# Side-chain changes in a minibinder for YdeE

The starting design is a helical minibinder that rests its first and third helices against YdeE, a transcriptional regulator from Paenibacillus. All structures and binding effects described here are computational predictions, not measurements.

Target: MEPVLVKKERLVIVGFQQRVLPYDNAIPQLYGQWAERANEVDQVIPGRTFGVELVPSGSTREDGFEFVAGAKVMTESLVIPEGMITFVAEAGSYAVFTYRGTLGFIRTFIDRIYRDWLSPKWSVRAGYHMEVYDERFLGPFNEESIVEIWVPVTVNEAASIA

Starting binder: MEKKTIKDMFKELAEVVEEAEEKGDVEEAYEAAMKVIEKYEHLEGFPNKSFLEGLIIYYLSSRRR

From the binder's helix 1, Ile6 and Phe10 touch the target's Phe105, and Lys7 forms a salt bridge with its Glu143. Phe10, Leu13 and Val17 gather around the target's Phe141, joined from helix 3 by Leu55, Ile56 and Tyr59. The binder's Phe51 and Tyr58 lie against the target's Pro28.

Each mutant is compared with the reference, the best design so far. Residues belong to the binder unless assigned to the target.

## Ile6 to alanine, Phe10 to serine, Leu55 to tyrosine

With alanine in place of Ile6, serine in place of Phe10 and tyrosine in place of Leu55, engagement will likely be impaired. No reliable pose emerges. Two changes remove bulk beside the target's Phe105, while the third may crowd the spot among its Pro28, Leu103, Pro140 and Phe141.

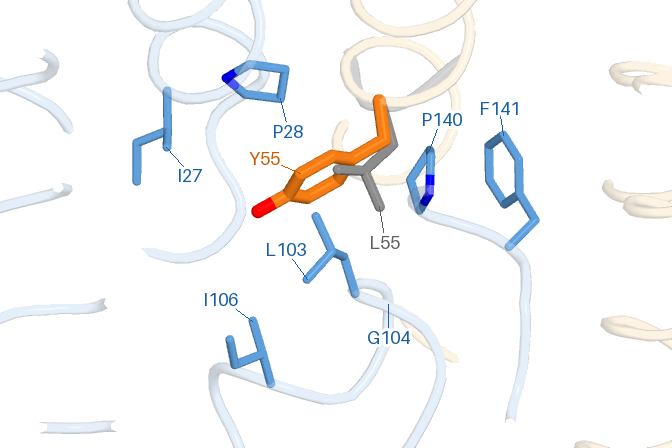
Tyrosine in place of Leu55 near the target's Pro28, Leu103 and Phe141, with the old side chain gray, the new one orange and target residues blue. These views use one predicted model apiece and draw its polar contacts as dashes; some don't hold up in repeat predictions, and the text doesn't count them.

## Tyr59 to valine

With valine in place of Tyr59, predicted binding goes up. Valine keeps the helix 3 contacts with the target's Pro140 and Phe141 and gives up Gly139. A small nonpolar group apparently suffices, though the contacts do not explain the gain. This mutant becomes the reference.

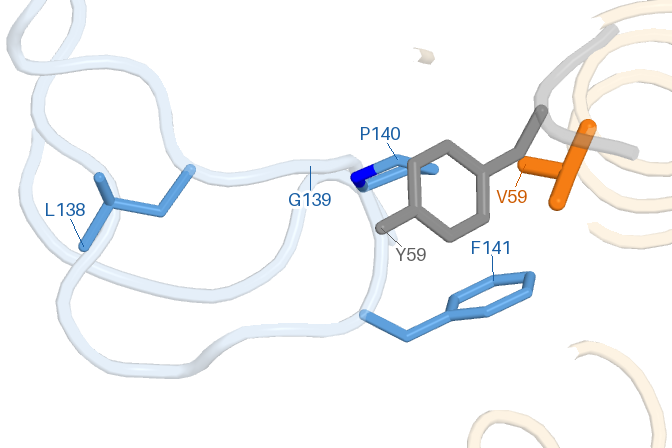
Valine in place of Tyr59, with the target's Gly139, Pro140 and Phe141.

## Phe10 to histidine, Leu55 to isoleucine

The binder with histidine in place of Phe10 and isoleucine in place of Leu55 is predicted to underperform the reference badly. Its placement is uncertain. Histidine brings polarity between the target's Phe105 and Phe141, and isoleucine branches closer to the backbone than leucine. Either could spoil the fit.

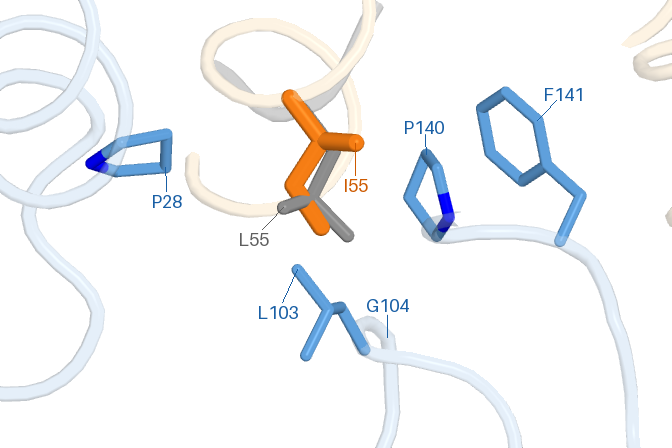
Isoleucine in place of Leu55, with the target's Pro28, Leu103 and Phe141.

## Phe10 to valine, Val59 to isoleucine, Arg65 to phenylalanine

Modelled engagement wanes sharply with valine in place of Phe10, isoleucine in place of Val59 and phenylalanine in place of Arg65. There is no dependable pose. The terminal Arg65 only grazes the target's Ala35, and position 59 stays nonpolar, so suspicion falls on Val10, probably too short to span the target's two phenylalanines.

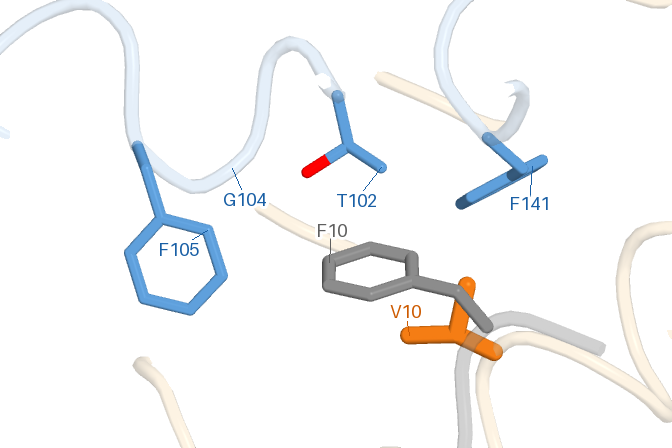
Valine in place of Phe10, with the target's Thr102, Gly104, Phe105 and Phe141.

## Ala14 to isoleucine, Ser50 to aspartate

If the binder takes on isoleucine in place of Ala14 and aspartate in place of Ser50, engagement will likely be greatly enhanced. Both original residues hardly reach the target. Ile14 now packs against the target's Phe141, while Asp50, early in helix 3, hydrogen bonds to the backbone and side chain of its Asn25. These gains seem to outweigh the like charge of the target's nearby Asp24, though their shares cannot be separated. Both changes carry forward.

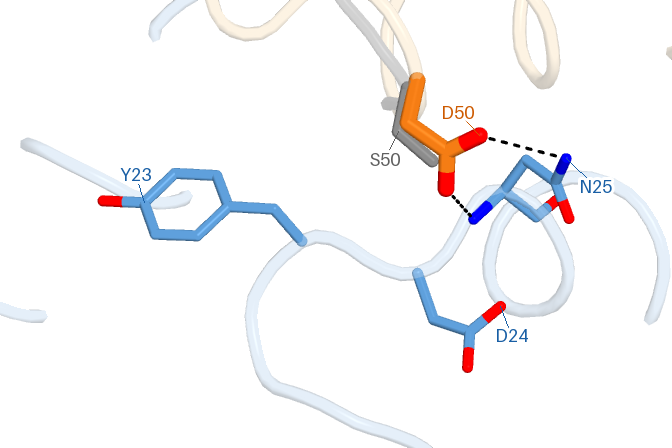
Aspartate in place of Ser50, with the target's Tyr23, Asp24 and Asn25.

## Val26 to tyrosine, Ile56 to valine, Val59 to tyrosine

With tyrosine in place of Val26, valine in place of Ile56 and tyrosine in place of Val59, computed binding rises. Val56 settles against the target's Phe141, which Ile56 only brushes in the reference. Tyr59 keeps valine's partners, and position 26, in helix 2, stays off the interface. Ile57 gains contact with the target's Gln29, and Phe10 with its Phe105, suggesting a subtle reseating. All three changes are kept, so the best residue at 59 may depend on its neighbours.

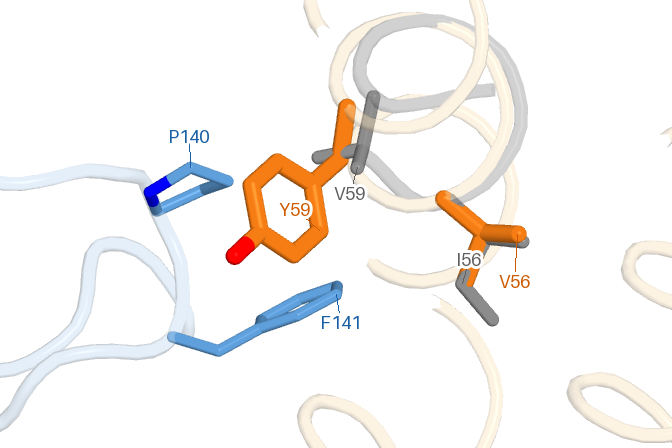
Tyrosine in place of Val59 and valine in place of Ile56, with the target's Pro140 and Phe141.

## Phe10 to leucine, Pro47 to lysine, Phe51 to tyrosine

The mutant with leucine in place of Phe10, lysine in place of Pro47 and tyrosine in place of Phe51 falls far below the reference in predicted binding. Leu10 no longer reaches the target's Thr102 or Phe141. Loop residue 47 leaves the target's Gly104 and Phe105 for its Tyr23. Asn48 gains a hydrogen bond, but Lys7 loses its salt bridge and Asp50 its bond to the target's backbone. Tyr51 retains phenylalanine's contacts, making the other changes likelier causes.

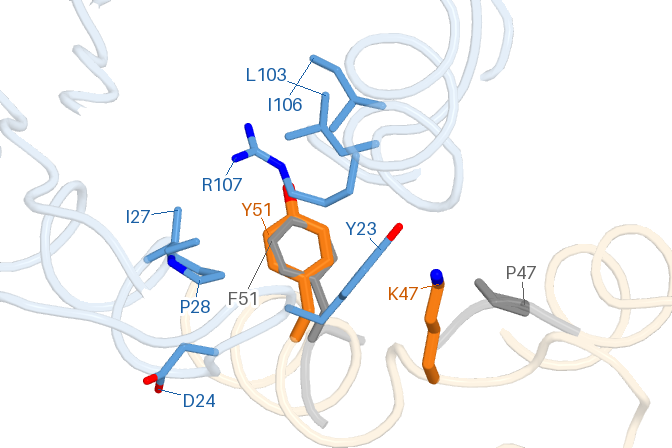
Tyrosine in place of Phe51 and lysine in place of Pro47, with the target's Tyr23, Pro28 and Arg107.

## Ile14 to serine, Phe51 to tyrosine, Tyr58 to arginine

With serine in place of Ile14, tyrosine in place of Phe51 and arginine in place of Tyr58, modelled engagement fades markedly. Ser14 still touches the target's Phe141 but offers little nonpolar surface. Arg58 trades the target's Gly32 for its Tyr133. Tyr51 loses the target's Ile27, Ile106 and Arg107, and the hydrogen bonds from positions 50 and 51 disappear, suggesting that helix 3 has shifted.

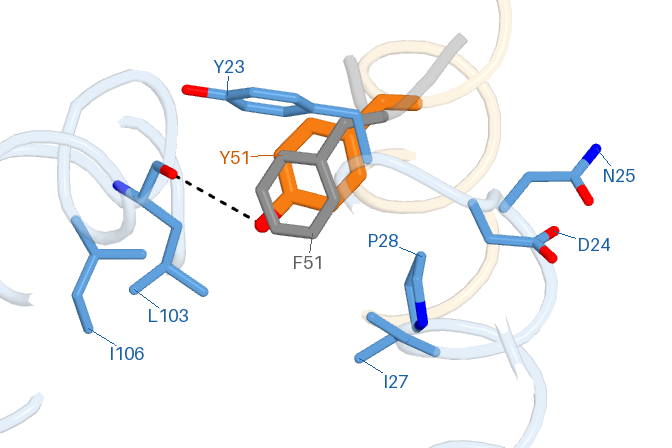
Tyrosine in place of Phe51, with the target's Tyr23, Ile27, Pro28 and Ile106.

## Phe51 to asparagine, Tyr59 to histidine

Given asparagine in place of Phe51 and histidine in place of Tyr59, engagement will likely be severely impaired. His59 keeps tyrosine's contacts, but Asn51 merely skims the target's Tyr23 and Asp24. Its backbone hydrogen bond is gone, as are Asp50's bonds. A large ring at 51 may hold this end of the helix in position.

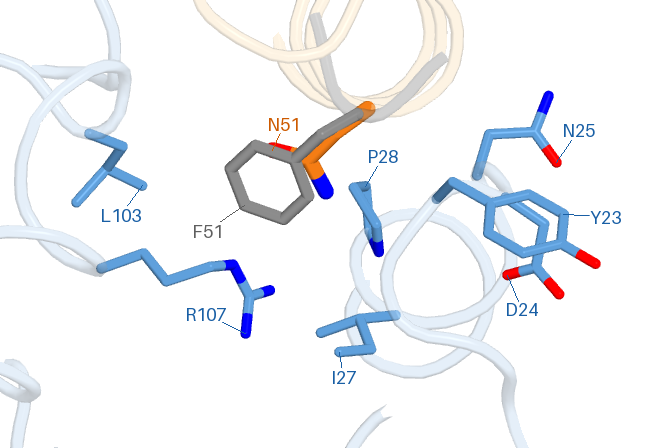
Asparagine in place of Phe51, with the target's Tyr23, Asp24, Ile27 and Pro28.

## Pro47 to alanine, Phe51 to leucine

With alanine in place of Pro47 and leucine in place of Phe51, expected binding drops steeply. The pose is unresolved. Alanine may loosen the loop lying on the target's Gly104 and Phe105, and leucine lacks the ring's reach.

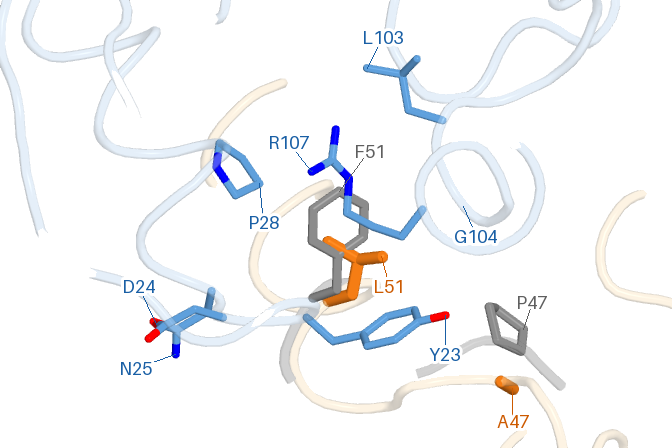
Leucine in place of Phe51 and alanine in place of Pro47, overlaid on the reference pose with the target's Tyr23, Pro28 and Gly104.

## Phe51 to tyrosine, Leu60 to isoleucine, Arg63 to lysine

The binder with tyrosine in place of Phe51, isoleucine in place of Leu60 and lysine in place of Arg63 is predicted to outbind the reference. Tyr51 keeps the backbone hydrogen bond to the target's Tyr23 and the packing on its Tyr23, Ile27, Pro28, Ile106 and Arg107. Positions 60 and 63 make no lasting target contact, so the contacts leave the gain unexplained. Tyrosine evidently can fit at 51, and its earlier setbacks probably reflect the accompanying changes. This is the new reference.

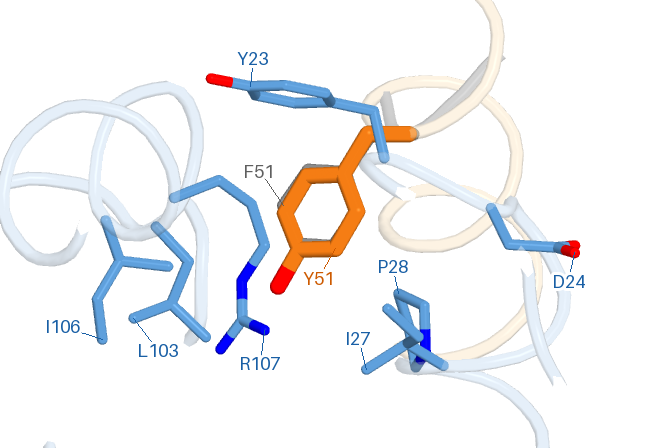
Tyrosine in place of Phe51, with the target's Tyr23, Ile27, Ile106 and Arg107.

## Lys3 to glutamate, Lys4 to proline

With glutamate in place of Lys3 and proline in place of Lys4, computed engagement persists essentially unchanged. These N-terminal loop positions stay clear of the target, which probably explains their tolerance. The reference stands.

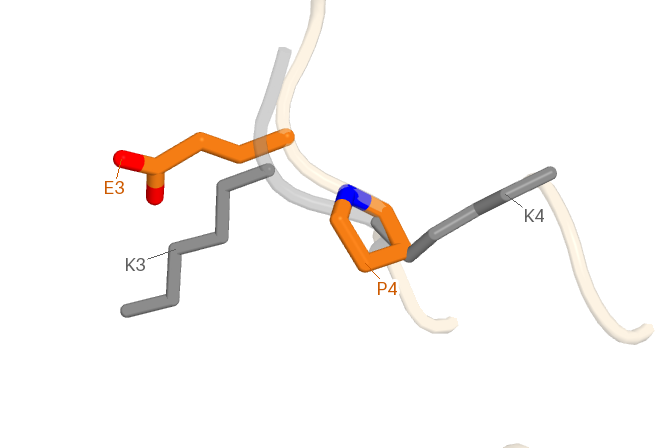
Glutamate in place of Lys3 and proline in place of Lys4, with no target residue close enough to draw.

## Leu13 to histidine, Pro47 to glutamate, Val56 to isoleucine

With histidine in place of Leu13, glutamate in place of Pro47 and isoleucine in place of Val56, engagement will likely be much weaker. No trustworthy pose results. Polar groups replace nonpolar ones that face the target's Phe141 and Phe105. Isoleucine at 56, present in earlier references, seems the lesser concern.

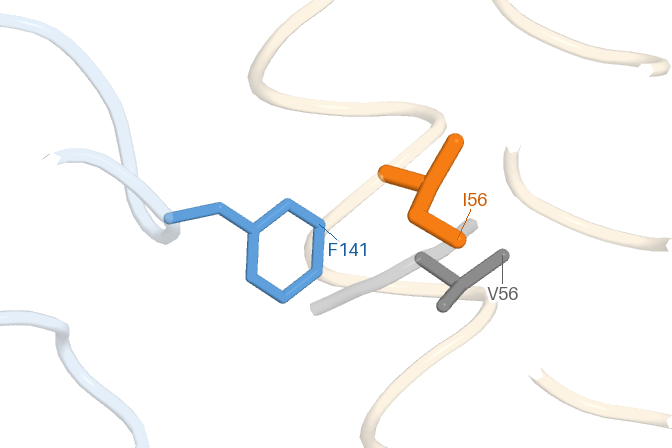
Isoleucine in place of Val56, with the target's Phe141.

## Phe10 to leucine, Pro47 to isoleucine, Gly54 to valine

With leucine in place of Phe10, isoleucine in place of Pro47 and valine in place of Gly54, predicted binding goes far down. The binder has no clear placement. Preserving nonpolar character at 10 and 47 may not replace their shapes, and Val54 could crowd the target's Asn25, Pro28 and Gln29, which glycine just grazes.

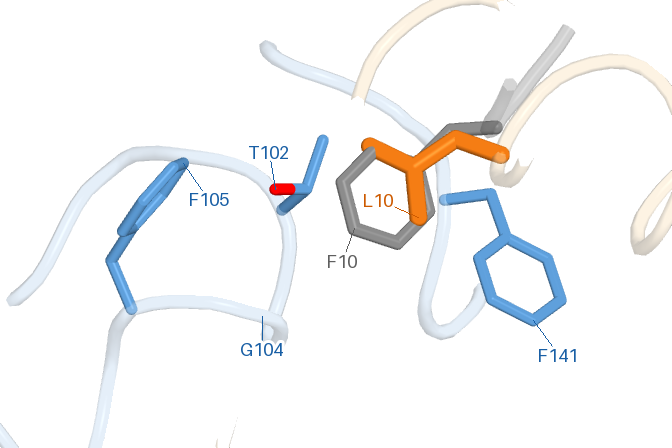
Leucine in place of Phe10, with the target's Gly104, Phe105 and Phe141.

## Val17 to alanine, Asp50 to serine, Tyr51 to leucine

The mutant with alanine in place of Val17, serine in place of Asp50 and leucine in place of Tyr51 is expected to trail the reference. Position 17 has no steady target contact before or after. Ser50 escapes the like charge but forfeits the hydrogen bonds to the target's Asn25. Leu51 keeps its backbone bond yet misses the target's Ile27, Ile106 and Arg107. Phe10, Ile57 and Tyr58 also shed contacts, consistent with a looser fit.

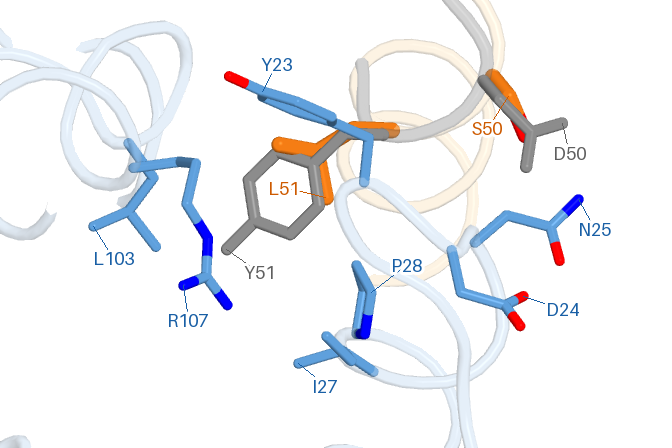
Leucine in place of Tyr51 and serine in place of Asp50, with the target's Tyr23, Asn25 and Ile27.

## Ile6 to phenylalanine, Leu13 to methionine, Val56 to alanine

Modelled engagement declines sharply with phenylalanine in place of Ile6, methionine in place of Leu13 and alanine in place of Val56. Position 6 still touches the target's Phe105, and 13 and 56 its Phe141, yet Asp50 loses its hydrogen bonds. Altered side-chain volumes may tilt the binder, though the local contacts single out no cause.

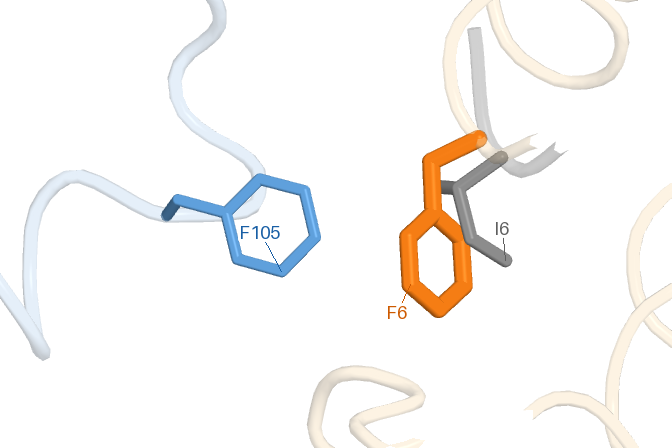
Phenylalanine in place of Ile6, with the target's Phe105.

## What YdeE wants from a binder

The best design carries Ile14, Tyr26, Asp50, Tyr51, Val56, Ile60 and Lys63, with position 59 back at tyrosine. Its modelled interface is confident, and its predicted binding far exceeds the starting design's.

Final binder: MEKKTIKDMFKELIEVVEEAEEKGDYEEAYEAAMKVIEKYEHLEGFPNKDYLEGLVIYYISSKRR

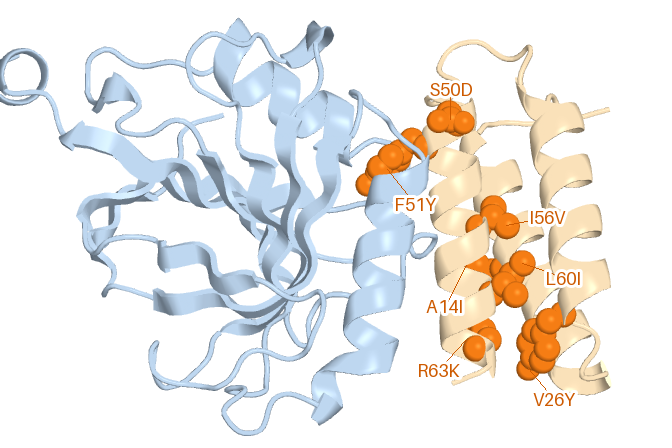
The final complex, with the target pale blue, the binder pale orange and side chains that differ from the start as orange spheres.

The predictions favor a nonpolar cradle for the target's Phe141, built from Phe10, Leu13, Ile14, Leu55, Val56 and tyrosine or valine at 59. Phe10 also joins Ile6 and Pro47 on the target's Phe105, while Lys7 pairs with its Glu143.

Along helix 3, they favor Asp50 as a hydrogen-bond acceptor for the target's Asn25, an aromatic ring at 51 reaching its Ile27, Ile106 and Arg107, and Tyr58 over its Pro28 and Tyr31.

They disfavor smaller or polar residues at 10 and 51, polar groups at 13 and 14, and replacement of Pro47 or Leu55. Every mutant altering Phe10, Pro47 or Leu55 is predicted to bind worse, but each carries several changes, so these cautions remain inferences.